Researcher: The target is a ZPR1-type zinc finger domain-containing protein from Candidatus Marsarchaeota group 2, possibly a single domain of it: MSSTYEALVLDEPCTRCNFPKIEMRRLVYMSPNEFEVLVFVCPNCGYHQSYIADLNSKKPVRYTIYINQQSDLNTLIYRSPQADIAIPELGLEVDHTGFTQAKITTVEGFLLEAKSQVDALFTKSEAEKFLAITEAALKGRLKFTFILDDESGASWVKARTGTNYEVEYQQNT

The starting binder is this nanobody, numbered sequentially along its chain: QVQLVESGGGLVQVGGSLRLSCVVSGSVSSMLLIGWYRQAPGKRREMVADINKFGYKLYAGSVKGRFTISRDNAKKTSYLQMNNVKPEDTGVYYCRLLDGGDYWGQGTQVTVSS

Modelled complex:
Amino acid sequence: MSSTYEALVLDEPCTRCNFPKIEMRRLVYMSPNEFEVLVFVCPNCGYHQSYIADLNSKKPVRYTIYINQQSDLNTLIYRSPQADIAIPELGLEVDHTGFTQAKITTVEGFLLEAKSQVDALFTKSEAEKFLAITEAALKGRLKFTFILDDESGASWVKARTGTNYEVEYQQNT
Amino acid sequence: QVQLVESGGGLVQVGGSLRLSCVVSGSVSSMLLIGWYRQAPGKRREMVADINKFGYKLYAGSVKGRFTISRDNAKKTSYLQMNNVKPEDTGVYYCRLLDGGDYWGQGTQVTVSS
């Protein structure tokens, strides 16, 4: 069985101990079917999770996650370098321009990063408006829709029981 | 010297589409934040859309779902795609760049007719 291996240190806190950087290990097996194994490991506490994905058919994909309650913010996202994200209720889009590495995060973690980026790199008026509405979203006072579009098909979502989401694949042309 | 030149404005019917372009020339390092503002007669200039160098975009609520901002860093250009235009979208559209300084274009007129 032939395979390839990558390891990346991610700027994501461990879900168990909050250590600020976790490691993602990616193994791609090519025979008899192409598939990948992703292993996320905390170097501080040893917590890990593994995921297996079939790589034989990579189609453009859209995930739509409905955030209706605060616990939905814990939905886990692997965001590939090709993924675009939109949250229409916040007036926010993030395209993959300038994004160079994969990232694993929760919806909550994504919102916290977006607050930091808007606070640092937008006008004060824009930042103040965005921070106010996003704080309401983080506290469960605003329902919203998290949309992830990925032409590479490498992104995925892992939601807990009770969180609603949809997956749509685009036809190859 | 940094200059911003808008183009693509004109007359468009309600429900129609128009694409605005802003070409940045001169010594510009990264186009940290580039975006579009508009001003209707007798009203204050308002933000329409902004995009930062990391791909974060913010839209005014009035254009959400209808307008799309993008940028092409190789061409030093920002685009505003205006779809499903409404009469209240009429105004002068200005490109704004924050990149070591605060720069504005001369504006391009957009007129939405019924």

How does it sit?

Modeller: Every structure and outcome here is a computational prediction, not a measurement. The binder's CDR2 runs along a target strand, with G55, K57 and Y59 making backbone hydrogen bonds to the target's D95, E93 and G91. Binder Y56 and L58 face a largely hydrophobic patch including target L92, V94, V118 and F122.

Researcher: The first trial is K53->H/G55->K/Y59->N. What happens?

Modeller: It ranks far lower, with no reliable pose. Binder K53 only grazes target T97 and G98, whereas G55 and Y59 pair with the strand. That pairing may suffer, but no single mutation can be blamed.

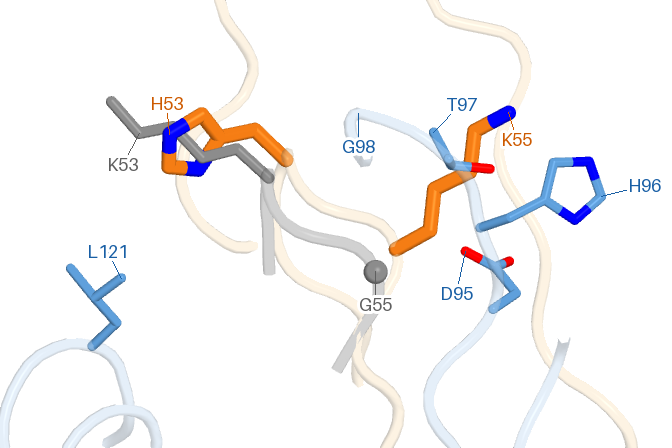
K53->H and G55->K on the earlier pose near target D95, T97 and G98, with old side chains gray, new ones orange and target residues blue. Dashes in these pictures mark polar contacts in a single prediction; a bond that most other predictions lack is treated as absent in the text.

Researcher: And Y59->F alone?

Modeller: Computed binding goes up, making this the running best. The ring still lies against target E93, and the backbone bond to G91 remains. The hydroxyl's hydrogen bond to E93 disappears, as does binder K57's salt bridge to it, so the contacts don't explain the gain.

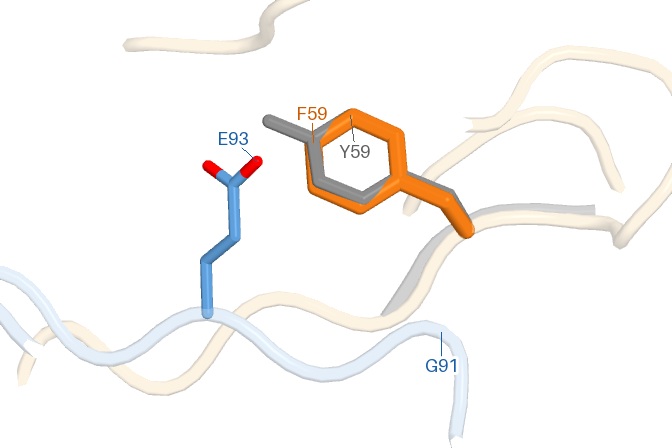
Y59->F beside target G91 and E93.

Researcher: What about Y56->W?

Modeller: It ranks higher and is carried forward. Tryptophan keeps tyrosine's contacts with target V94, A114, Q117 and F122, and also reaches L92, F110 and E113. The larger ring probably fills the space between strand and helix better, burying more hydrophobic surface.

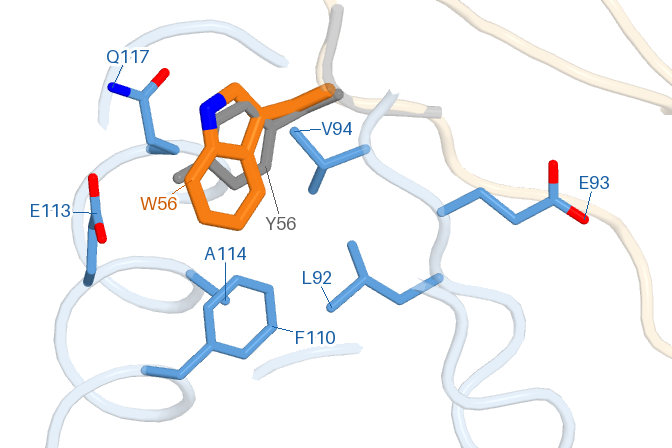
Y56->W among target L92, V94, F110 and A114.

Researcher: How does K57->V fare?

Modeller: Computed binding goes down sharply, and no dependable pose emerges. Lysine lies across target E93 and D95, forming a salt bridge with D95. Valine suits strands, but presumably lacks the reach and charge for this acidic spot.

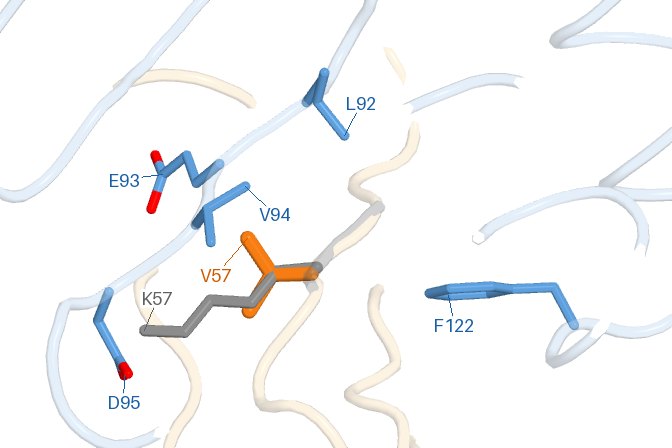
K57->V on the earlier pose, near target E93 and D95.

Researcher: What does L58->Y do?

Modeller: It ranks much lower, without a convincing pose. Leucine nestles among target L92, V118, F122 and F130, a hydrophobic pocket that may not accommodate a bulkier ring with a hydroxyl.

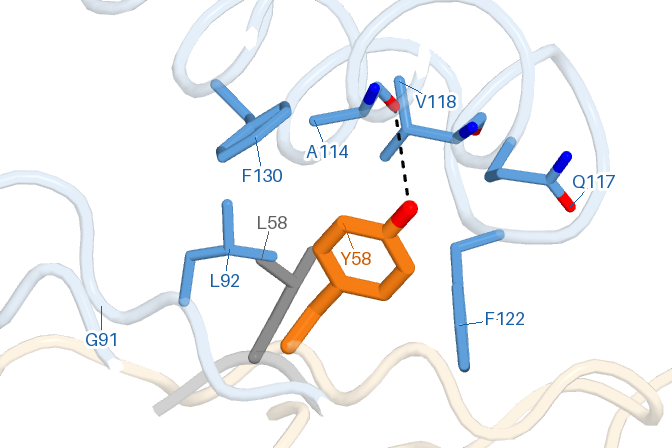
L58->Y among target L92, V118, F122 and F130.

Researcher: And D50->N/F54->S/W56->F?

Modeller: That ranks far lower, and its placement is uncertain. Binder D50 touches target F122 and E126, F54 rests on L121, and W56 spans the hydrophobic patch. Shrinking both aromatics could cost packing, though the effects aren't separated here.

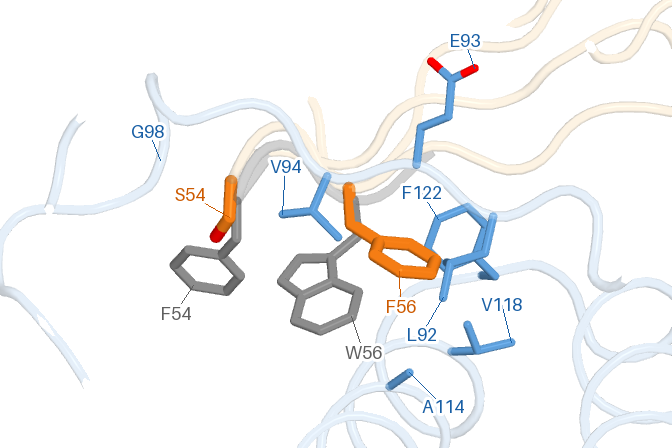
W56->F and F54->S on the earlier pose, near target V94, A114 and F122.

Researcher: How about F54->D/W56->Y/L58->I?

Modeller: Computed binding goes down steeply, with no settled pose. Tyrosine at 56 holds a pose in earlier designs, so suspicion falls more on short aspartate beside target L121, or isoleucine's different branching in the leucine pocket.

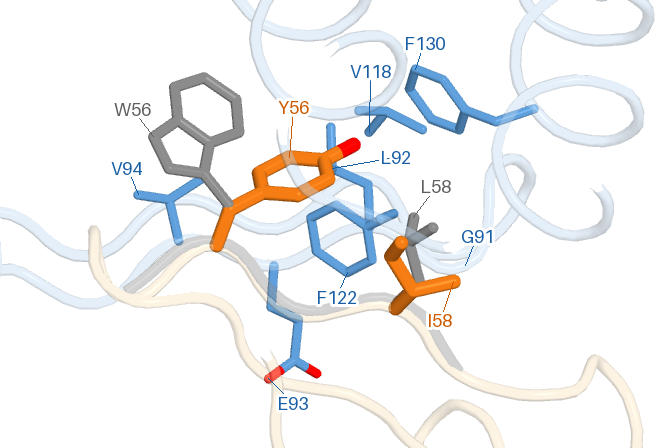
W56->Y and L58->I on the earlier pose, near target L92, V118 and F122.

Researcher: What about F54->S by itself?

Modeller: It ranks far lower, again without a trustworthy pose. Serine is probably too short to replace phenylalanine against target L121. This mutation alone could account for the earlier drop with D50->N/F54->S/W56->F.

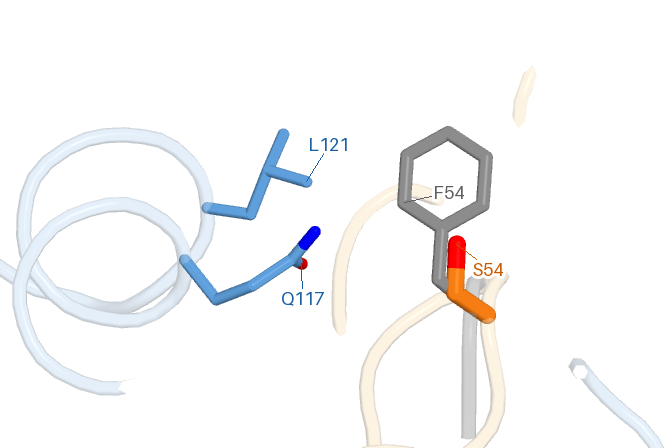
F54->S on the earlier pose, beside target Q117 and L121.

Researcher: And L33->N/W56->S/F59->N?

Modeller: Computed binding goes down a long way, leaving no clear pose. Small polar residues replace the binder's L33 against target F122, W56 in the hydrophobic patch and F59 over E93. Their combined loss of packing is a likely cause.

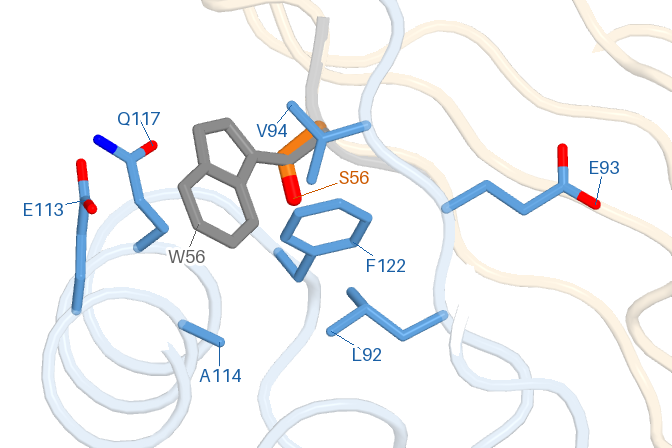
W56->S on the earlier pose, near target V94, A114 and F122.

Researcher: What comes of N52->V/W56->Y/F59->Y?

Modeller: It ranks much lower, and the binder moves elsewhere. V52 now touches target L10, Y56 touches L8 and L10, and Y59 has no consistent contact. Both tyrosines match the starting design, which points to N52->V. In the running best, asparagine sits against target L121 and F122 and hydrogen-bonds to Q117, a bond valine's side chain cannot make.

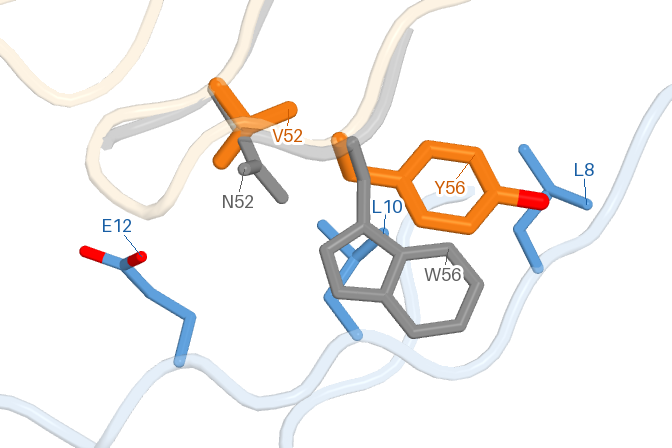
W56->Y and N52->V near target L8, L10 and E12, with the old binder laid onto the new pose.

Researcher: How does L32->S/L58->S/F59->Y do?

Modeller: Computed binding goes down heavily, and the pose is unresolved. Binder L32 only brushes target L121, and Y59 is compatible with the starting pose. Serine at 58, which would leave the hydrophobic pocket largely empty, is the likeliest cause, though it isn't isolated.

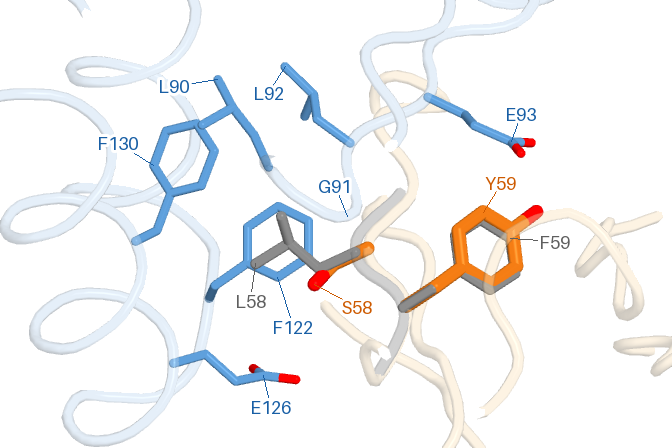
L58->S and F59->Y on the earlier pose, near target L92, E93 and F130.

Researcher: And G55->I/W56->D/F59->W?

Modeller: It ranks far lower, with no credible pose. Aspartate would put a charge into the hydrophobic patch that W56 fills. Larger residues at 55 and 59 might also disturb the backbone bonds to target D95 and G91.

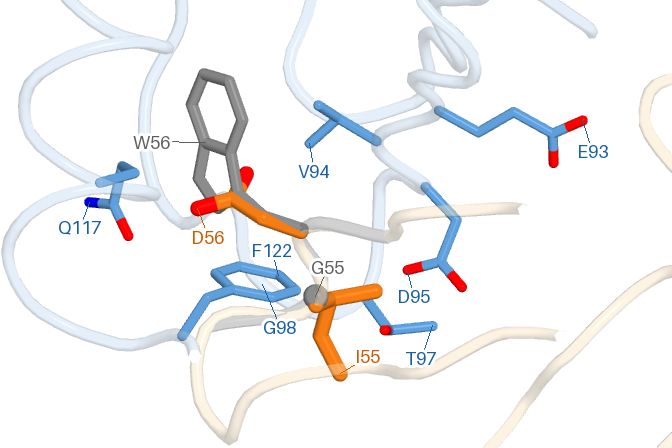
W56->D and G55->I on the earlier pose, near target V94, D95 and F122.

Researcher: What does D50->N do alone?

Modeller: Computed binding goes down. Asparagine keeps the contact with target F122 but loses that with E126, which gains a hydrogen bond from binder Y37. Removing a negative charge beside E126 looks helpful on paper, so the drop has no obvious explanation.

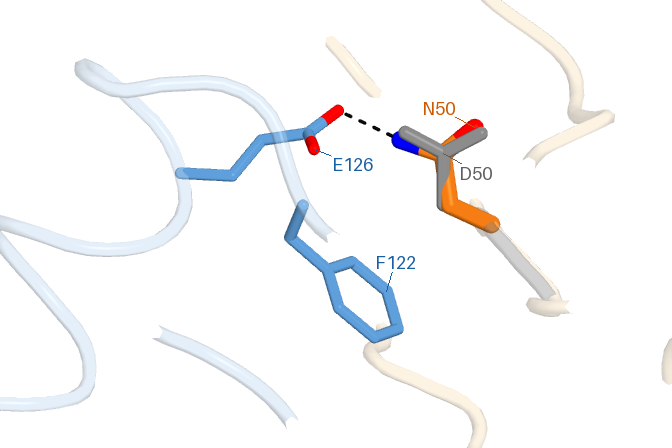
D50->N beside target F122 and E126.

Researcher: How about L32->N/F54->E/G55->M?

Modeller: It ranks higher, and all three mutations enter the running best. Binder M55 keeps the backbone bond to target D95 and adds packing against D95 and G98, while K57 stops packing against D95. E54 still reaches L121, probably through its methylene groups, and N32 makes no lasting contact. Methionine's added packing may help, but the credit belongs to the set.

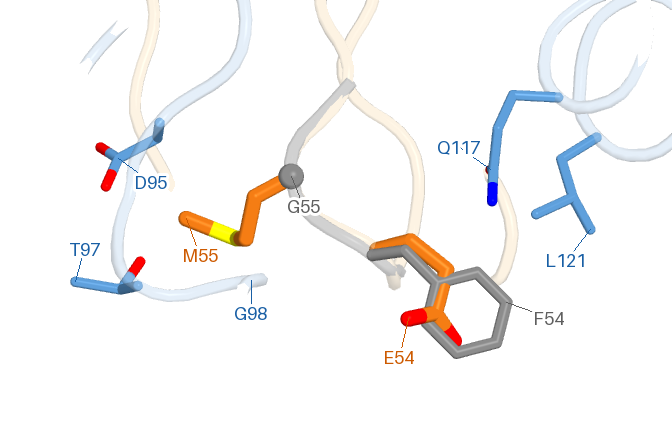
G55->M and F54->E near target D95, G98 and L121.

Researcher: And F59->Y in this background?

Modeller: It ranks about the same, so the running best keeps F59. The hydrogen bond to target E93 returns, binder N52 and E54 gain contacts with Q117, and K53 touches L121. These additions bring no clear predicted benefit, and phenylalanine's earlier advantage seems to depend on context.

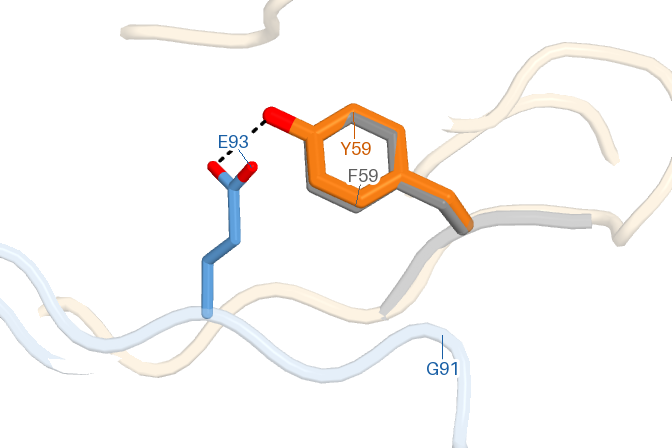
F59->Y beside target G91 and E93.

Researcher: What about E54->P?

Modeller: Computed binding goes down greatly, with no reliable pose. Proline may lose glutamate's reach to target L121, and its rigid backbone could distort the CDR2 turn.

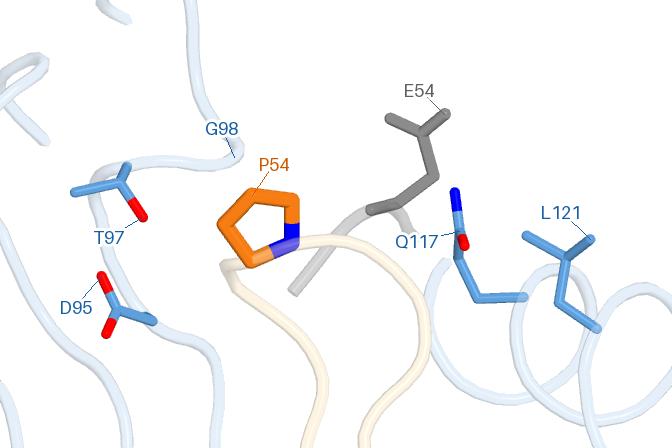
E54->P on the earlier pose, near target Q117 and L121.

Researcher: Which design is best overall?

Modeller: The one carrying L32->N/F54->E/G55->M/Y56->W/Y59->F, which ranks far higher than the start and has a confidently predicted interface: QVQLVESGGGLVQVGGSLRLSCVVSGSVSSMNLIGWYRQAPGKRREMVADINKEMWKLFAGSVKGRFTISRDNAKKTSYLQMNNVKPEDTGVYYCRLLDGGDYWGQGTQVTVSS

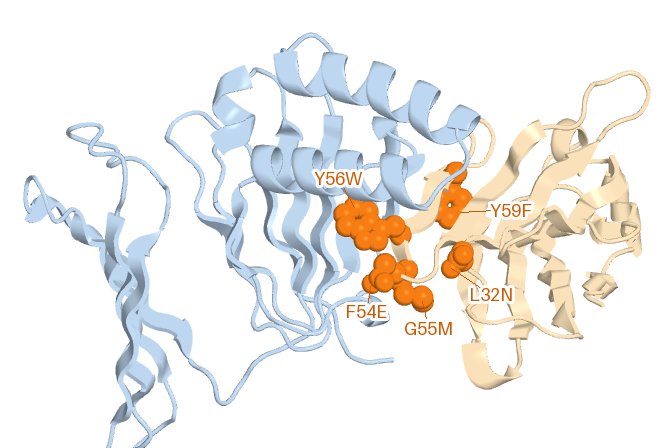
The final complex, with the target pale blue, the binder pale orange and side chains that differ from the start as orange spheres.

Researcher: What does this target want from a binder?

Modeller: The predictions favor a CDR2 whose positions 55, 57 and 59 pair through the backbone with the target's edge from G91 to D95. On the binder, they favor tryptophan at 56 between target strand and helix, leucine at 58 in the hydrophobic pocket, lysine at 57 beside target D95, and phenylalanine or tyrosine at 59 over target E93. Position 54 seems to need enough length to reach target L121, as phenylalanine and glutamate have. Methionine fits at 55, at least alongside N32 and E54, and binder D50 and N52 are best kept.

They disfavor serine or proline at 54, valine at 52 or 57, tyrosine at 58 and asparagine at 50. Small polar residues at 56 or 58 also look unfavorable, though that evidence comes only from combined mutations.